# Side-chain substitutions in a minibinder against an ACT domain-containing protein

A protein surface that mixes nonpolar side chains, charges and exposed backbone poses a chemical problem: a binder has to cover the nonpolar parts while compensating the polar groups it takes out of water. Here that surface belonged to an ACT domain-containing protein, and the binder was a 93-residue miniprotein.

Target sequence: MEIVHEVTARLENKPGRLAKICSSLAQEKVDIRAVSVMETDGPSVLRFVTSDLEATKRVLTALGTEYKITEVIAAQLDNRTGALAGALERLAEEHINVDYAYVSTASSQGKAVGILHTTNPKRALQILSESTAAPSAEKGSGRRPLHAR

Starting binder: GSNLNAAAPPFGADSEEELERLVRTVLRMAVFLANGYGVELSEADLERIRRRLIAMFREAKREGNRAKFLEDLERLEVELIAELKRRRDARRQ

Computed backbone of the complex, before any changes:
């Protein structure tokens, strides 16, 4: 689980922009690891995580496409399909707002990548890392959060 | 040389990998885009897009004409968006 860069590109409902981005990234041997498209009477915003941020920036600049970069949490969803749901529950318990999340299958190997956008990515990553670290963080004293009252 | 990465780089040994990457990217984006219109693309829809992409790319490779491929891809985008809008509007009837 790590903080990575997500690119948000403004398509402005201009025809052909998606085509140019797709073609240029393929030519530059850039792979799209995760993608989400926001729609407002035509495609207006593209969010994506790629294998090469600097090449992606060069492509978008050359196309004159306005973009910004944000930090997001990328979580590899391996043999436990509930890993993203567990992460979302953990952040909700800690009152960390998640603005959006999405899942993309990373390869033919069946591995998936979950993307989480939150206003406090470093704090969210810290919480999620502590939660998965080990039960030893329970301090051995009654642990149970308890709970029960 | 002639080359490489001028304004329209030539098709090279990696062109089949480029095509595979392009098809995956375009189909992913088509599905996400359709969802924004409340439309579910069928397997037949996706296969038609796939076949058209492959045909357009291989024709452009045969002719050495990347600019033509980009024009065809832009036309595909425009046609897809228009079709998604038609399907959205038909569901609102």
């Amino acid at each position: 689980m790590e903080i990575v860069h997500e690119v948000t590109a403004r398509l402005e409902n201009k025809p052909g922009r998606l085509a140019k981005i797709c073609s240029s990234l393929a030519q530059e041997k850039v792979d799209i690891r995760a993608v989400s498209v926001m729609e407002t009477d035509g495609p207006s915003v593209l969010r994506f995580v790629t294998s090469d941020l600097e090449a992606t920036k060069r492509v978008l600049t050359a196309l004159g496409t306005e973009y910004k970069i944000t930090e997001v949490i990328a979580a590899q969803l391996d043999n436990r399909t509930g890993a993203l749901a567990g992460a979302l529950e953990r952040l909700a318990e800690e009152h960390i707002n998640v603005d959006y999340a999405y899942v993309s299958t990373a390869s033919s190997q069946g591995k998936a990548v979950g993307i989480l956008h939150t206003t406090n990515p470093k704090r969210a990553l810290q919480i999620l890392s502590e939660s998965t670290a080990a039960p030893s963080a329970e301090k051995g004293s009654g642990r149970r959060p308890l709970h029960a009252r | 040389g002639s080359n490489l990465n001028a304004a329209a780089p030539p098709f090279g040994a990696d062109s089949e990998e480029e095509l595979e990457r392009l098809v995956r990217t375009v189909l992913r984006m088509a599905v996400f885009l359709a969802n924004g219109y409340g439309v579910e693309l069928s397997e037949a829809d996706l296969e038609r897009i796939r076949r058209r992409l492959i045909a357009m790319f291989r024709e452009a490779k045969r002719e050495g004409n990347r600019a033509k491929f980009l024009e065809d891809l832009e036309r595909l985008e425009v046609e897809l968006i228009a079709e998604l809008k038609r399907r959205r509007d038909a569901r609102r009837q």

The binder's first and third helices lay against a target helix, a neighbouring strand and adjoining loops. Each round altered the parent sequence, meaning the best design up to that point, and was compared with it. All structures and changes in binding came from computation, not from measurement.

## The target helix and its flanking loops

Round 1 combined L70M and E77D, which together were predicted to impair binding. In binder helix 3, M70 kept the contact with target K20 and added S23. Binder E77 had rested against target G16 and L18 and hydrogen-bonded to the backbone of A19, whereas D77 only grazed them. Aspartate's shorter reach was a plausible cause, although the two substitutions were not separated.

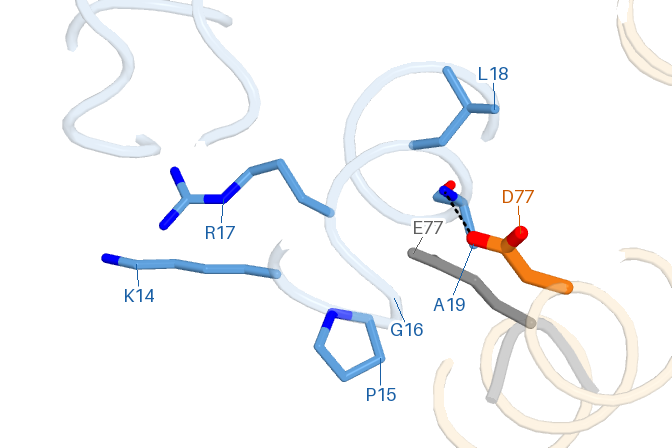
E77D beside target G16, L18 and A19, with the old side chain in gray, the new one in orange and target residues in blue. Throughout, dashed lines are the polar contacts of just the one model drawn; the text counts only contacts that most of the models share.

In round 2, R21Q left computed binding about the same. On binder helix 1, arginine had touched target A26 and K29. Glutamine gave up A26 but hydrogen-bonded to the K29 backbone, while binder E43 gained a hydrogen bond to target S108. These changes may have balanced out, and the parent sequence was retained.

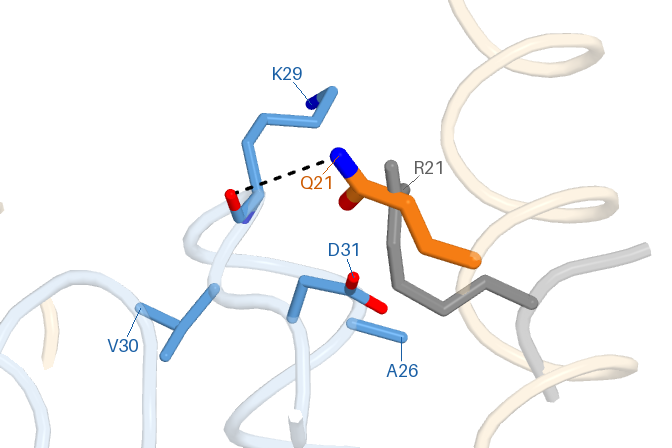
R21Q near target A26, K29 and D31.

With R28S in round 3, the modelled interface improved. Arginine had reached from helix 1 to hydrogen-bond with the backbone of target I32; serine instead lay against A106 in another target loop. A small side chain may have fitted more easily beside that loop. R28S was carried forward.

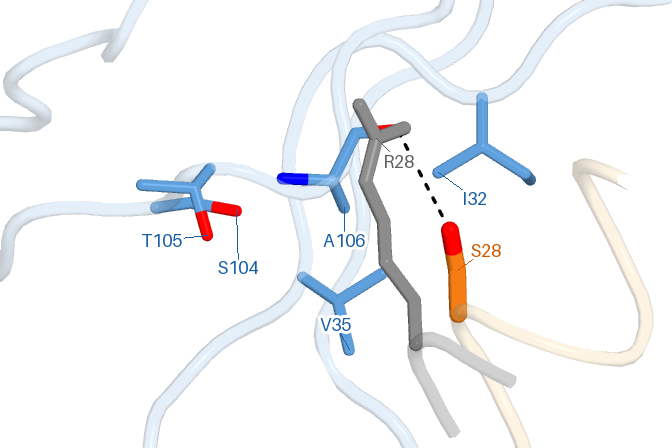
R28S with target I32, V35 and A106.

Round 4 paired N5S with R21H, giving what was expected to be a weaker binder. Binder position 5, in a loop, had no stable target contact either way. In the new parent sequence, R21 formed a salt bridge with target D31; histidine replaced this with a hydrogen bond and lost target V30, although binder D14 and E17 gained contacts with target K29. Losing the salt bridge could explain the contrast with R21Q, which was tried before that bridge had formed.

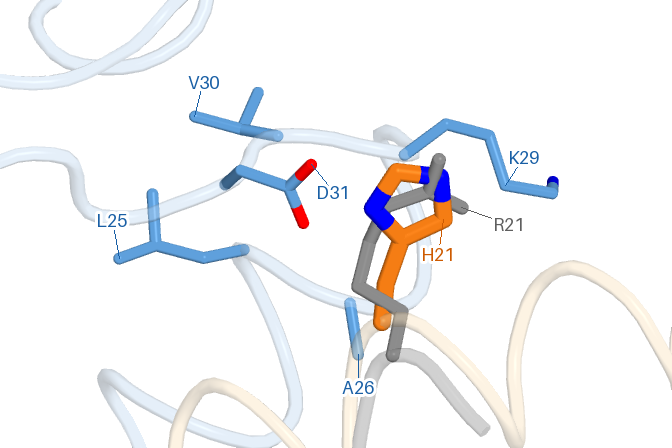
R21H beside target K29, V30 and D31.

## The target strand and the loop beyond it

Computed binding went down with Y37W in round 5. The helix 1 tyrosine had lain against target G42 and P43, while tryptophan met E39 instead. Binder L33 also lost target L18, though binder E77 gained contact with A19. The larger ring may have been too bulky for the tyrosine's place by the loop.

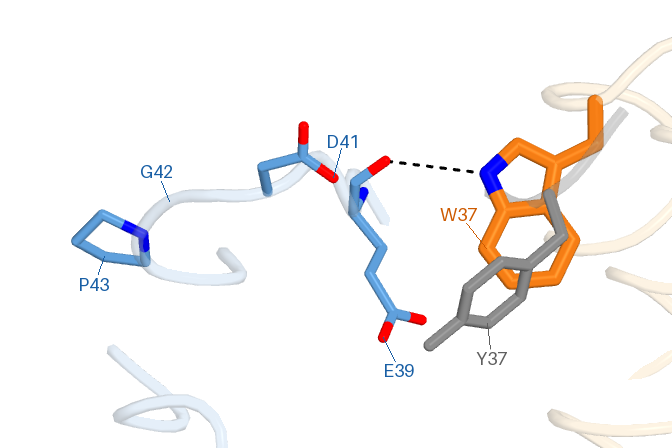
Y37W near target E39, G42 and P43.

Round 6 introduced G36Y, which made the design less likely to bind, by the model. This helix 1 glycine had shared a backbone-to-backbone hydrogen bond with target G42. Tyrosine touched target V37 and P43 but lost that bond, suggesting that its bulk kept the two backbones apart.

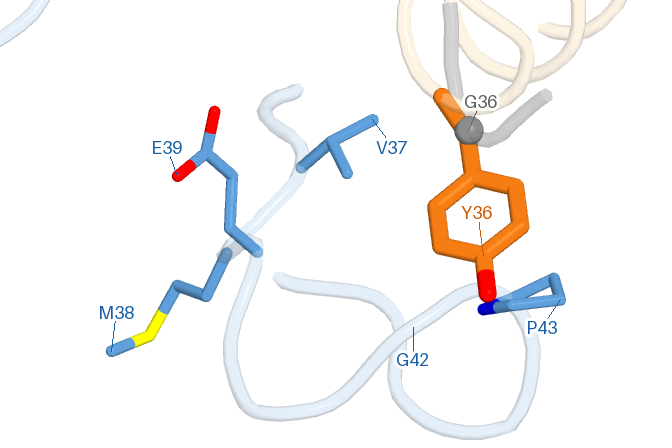
G36Y with target V37, G42 and P43.

L33I, in round 7, made no appreciable difference to predicted binding and was not kept. Both side chains reached from helix 1 to target L18, so this nonpolar contact appeared to tolerate either branching pattern.

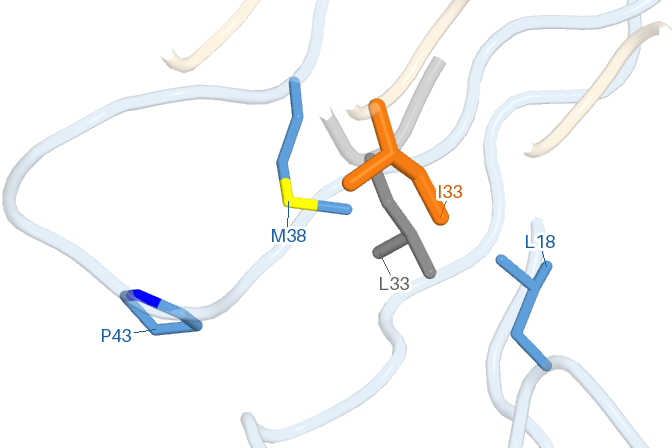
L33I beside target L18, M38 and P43.

## Along the target helix

Round 8 brought together E18D and E77K, and computed binding fell sharply. In the parent sequence, binder E18 touched target A26 and Q27, while binder E77 hydrogen-bonded to the backbone of target G16, L18 and A19. The variant could not be placed reliably, so its contacts were unknown. The first turn of a helix exposes backbone NH groups that suit a carboxylate, and lysine cannot accept their hydrogen bonds. That mismatch was a likely cause, but E18D may have contributed.

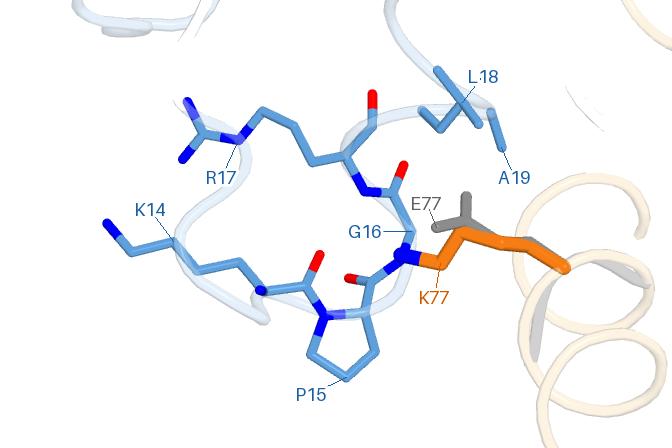
E77K near target G16, L18 and A19, with the variant superimposed on the earlier design's pose.

In round 9, Y37F with E77D was predicted to impair binding severely. Binder position 37 moved from target G42 and P43 to E39, and D77 kept a backbone hydrogen bond only to target A19. The binder shifted, and its L33, L70 and E74 lost target L18, K20 and G16, respectively, while its I81 gained P43. As in round 1, aspartate seemed too short for the start of the target helix, but its effect was not isolated.

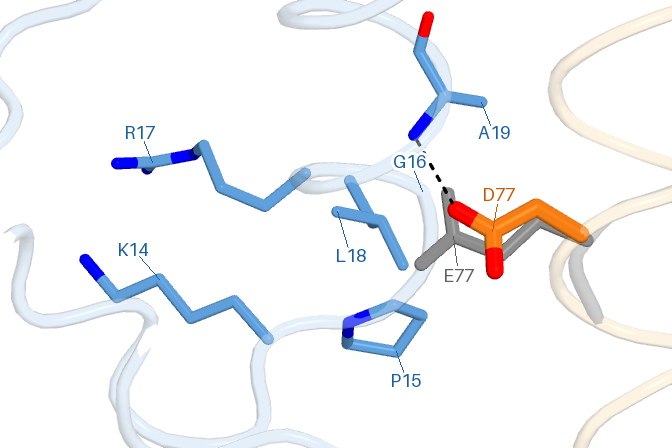
E77D with target G16, R17, L18 and A19.

The L22F variant of round 10 was expected to be a far weaker binder. Leucine in helix 1 had sat against target A26, and with phenylalanine no dependable arrangement of the complex emerged. The closely apposed helices probably left too little room for an aromatic ring.

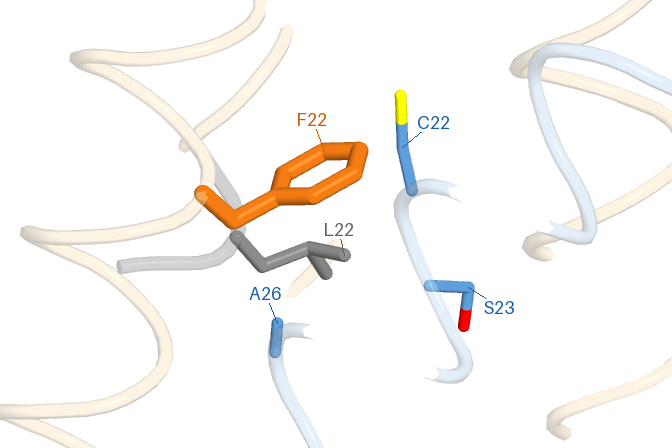
L22F facing target C22, S23 and A26.

## The middle of binder helix 1 and the interface edges

Round 11 combined T25I and F32A, which were predicted to improve binding. Binder I25 kept threonine's contacts with target C22 and I32 and added L25 and A26, consistent with a nonpolar side chain suiting that patch. Binder F32 had reached target L11, L18, V35, P43 and L46, whereas alanine touched just V35 and S36. The binder repositioned, bringing its L33 against target V37 and its Y37 against E39. Removing the ring may have let the helix settle, though neither substitution could be credited alone. Both entered the parent sequence.

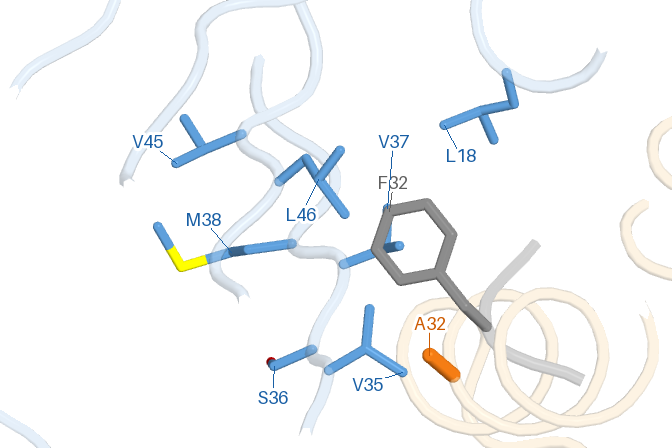
F32A beside target L18, V35, S36 and L46.

With Y37K and V78F in round 12, the modelled interface neither improved nor deteriorated, and the pair was dropped. Binder K37 preserved the contact with target E39 and added a salt bridge to it. In helix 3, V78 had only brushed target P15, and phenylalanine found no lasting partner. The new salt bridge may have done little more than repay the cost of shedding water.

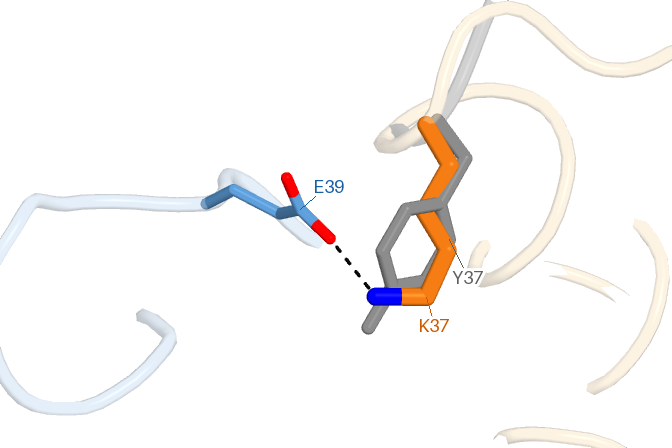
Y37K next to target E39.

Round 13 tested N5L with E74Q, leaving computed binding essentially level. Binder position 5 still had no persistent contact, and Q74 in helix 3 touched target G16 and A19 just as glutamate had. The charge there therefore seemed dispensable. Neither substitution was adopted.

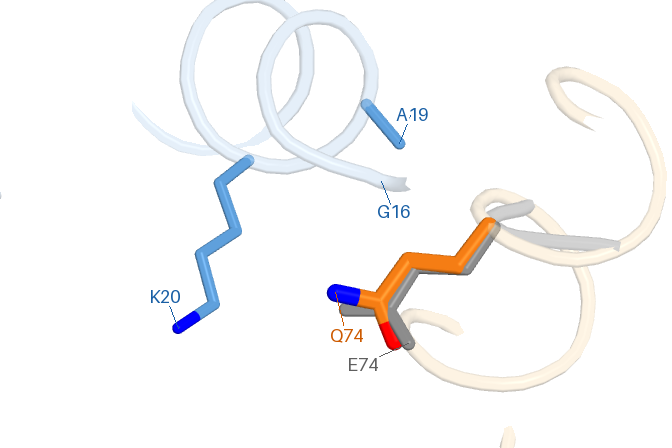
E74Q near target G16, A19 and K20.

In round 14, L22I and A32F made the modelled interface deteriorate. Binder I22 still met target A26, and the restored F32 reached target L11, L18, V35, P43, V45 and L46. As the pose changed, binder M29, N35 and G36 gained contacts with target I32, V37 and G42, respectively. However, binder E18 lost target A26 and Q27, and binder R21 lost V30. The ring may have seated one end of helix 1 at the other's expense, although isoleucine's branching could also have mattered.

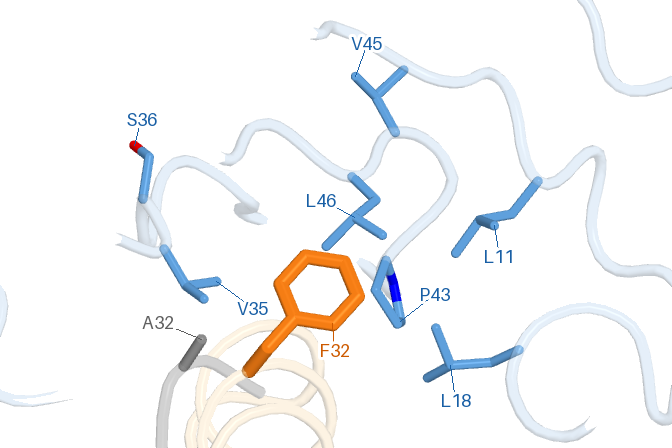
A32F among target L11, L18, V35, P43 and L46.

N5S alone, in round 15, left the design about as likely to bind, by the model, and was not retained. Neither side chain engaged the target consistently. This pointed to R21H as the probable liability in round 4, though the parent sequence had since changed.

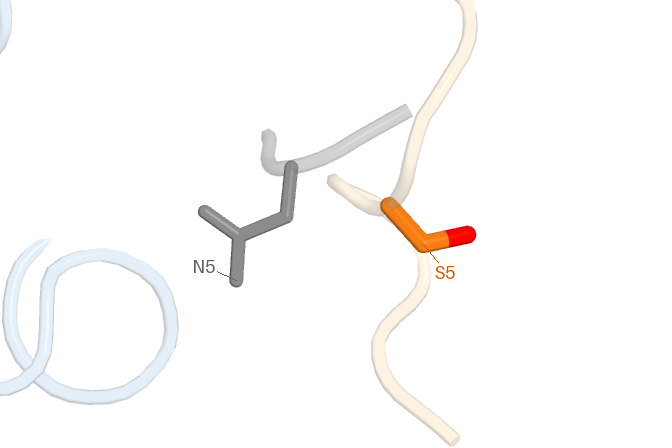
N5S, with the old binder superimposed on the new pose and no target residue near enough to draw.

## The interface as a whole

The best design was the one from round 11, carrying T25I, R28S and F32A. It was expected to be a much stronger binder than the starting sequence, and its interface was modelled with confidence.

Final binder: GSNLNAAAPPFGADSEEELERLVRIVLSMAVALANGYGVELSEADLERIRRRLIAMFREAKREGNRAKFLEDLERLEVELIAELKRRRDARRQ

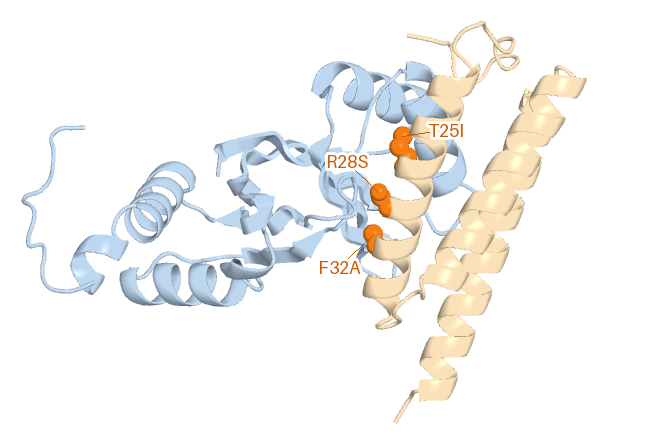
The final complex, with the target in pale blue, the binder in pale orange and side chains that differ from the start as orange spheres.

The predictions favored a compact nonpolar face on binder helix 1: leucine at 22 against target A26, isoleucine at 25 against target C22, L25 and I32, and leucine or isoleucine at 33 against target L18. Binder M29, never varied, lay against target L18, C22, V35 and L46. Small side chains completed this face, with serine at 28 hydrogen-bonding to the backbone of target A106 and alanine at 32, favored together with I25, beside the target strand. Among polar contacts, the predictions favored glutamate at binder position 77 to cap the start of the target helix and arginine at 21 to pair with target D31.

Binder positions 5 and 74 appeared tolerant, as did 37 toward lysine. The predictions argued against adding aromatic bulk at binder positions 22, 36 and 37 and, on the evidence of paired substitutions, against phenylalanine at 32, histidine at 21, and a shorter or positively charged side chain at 77.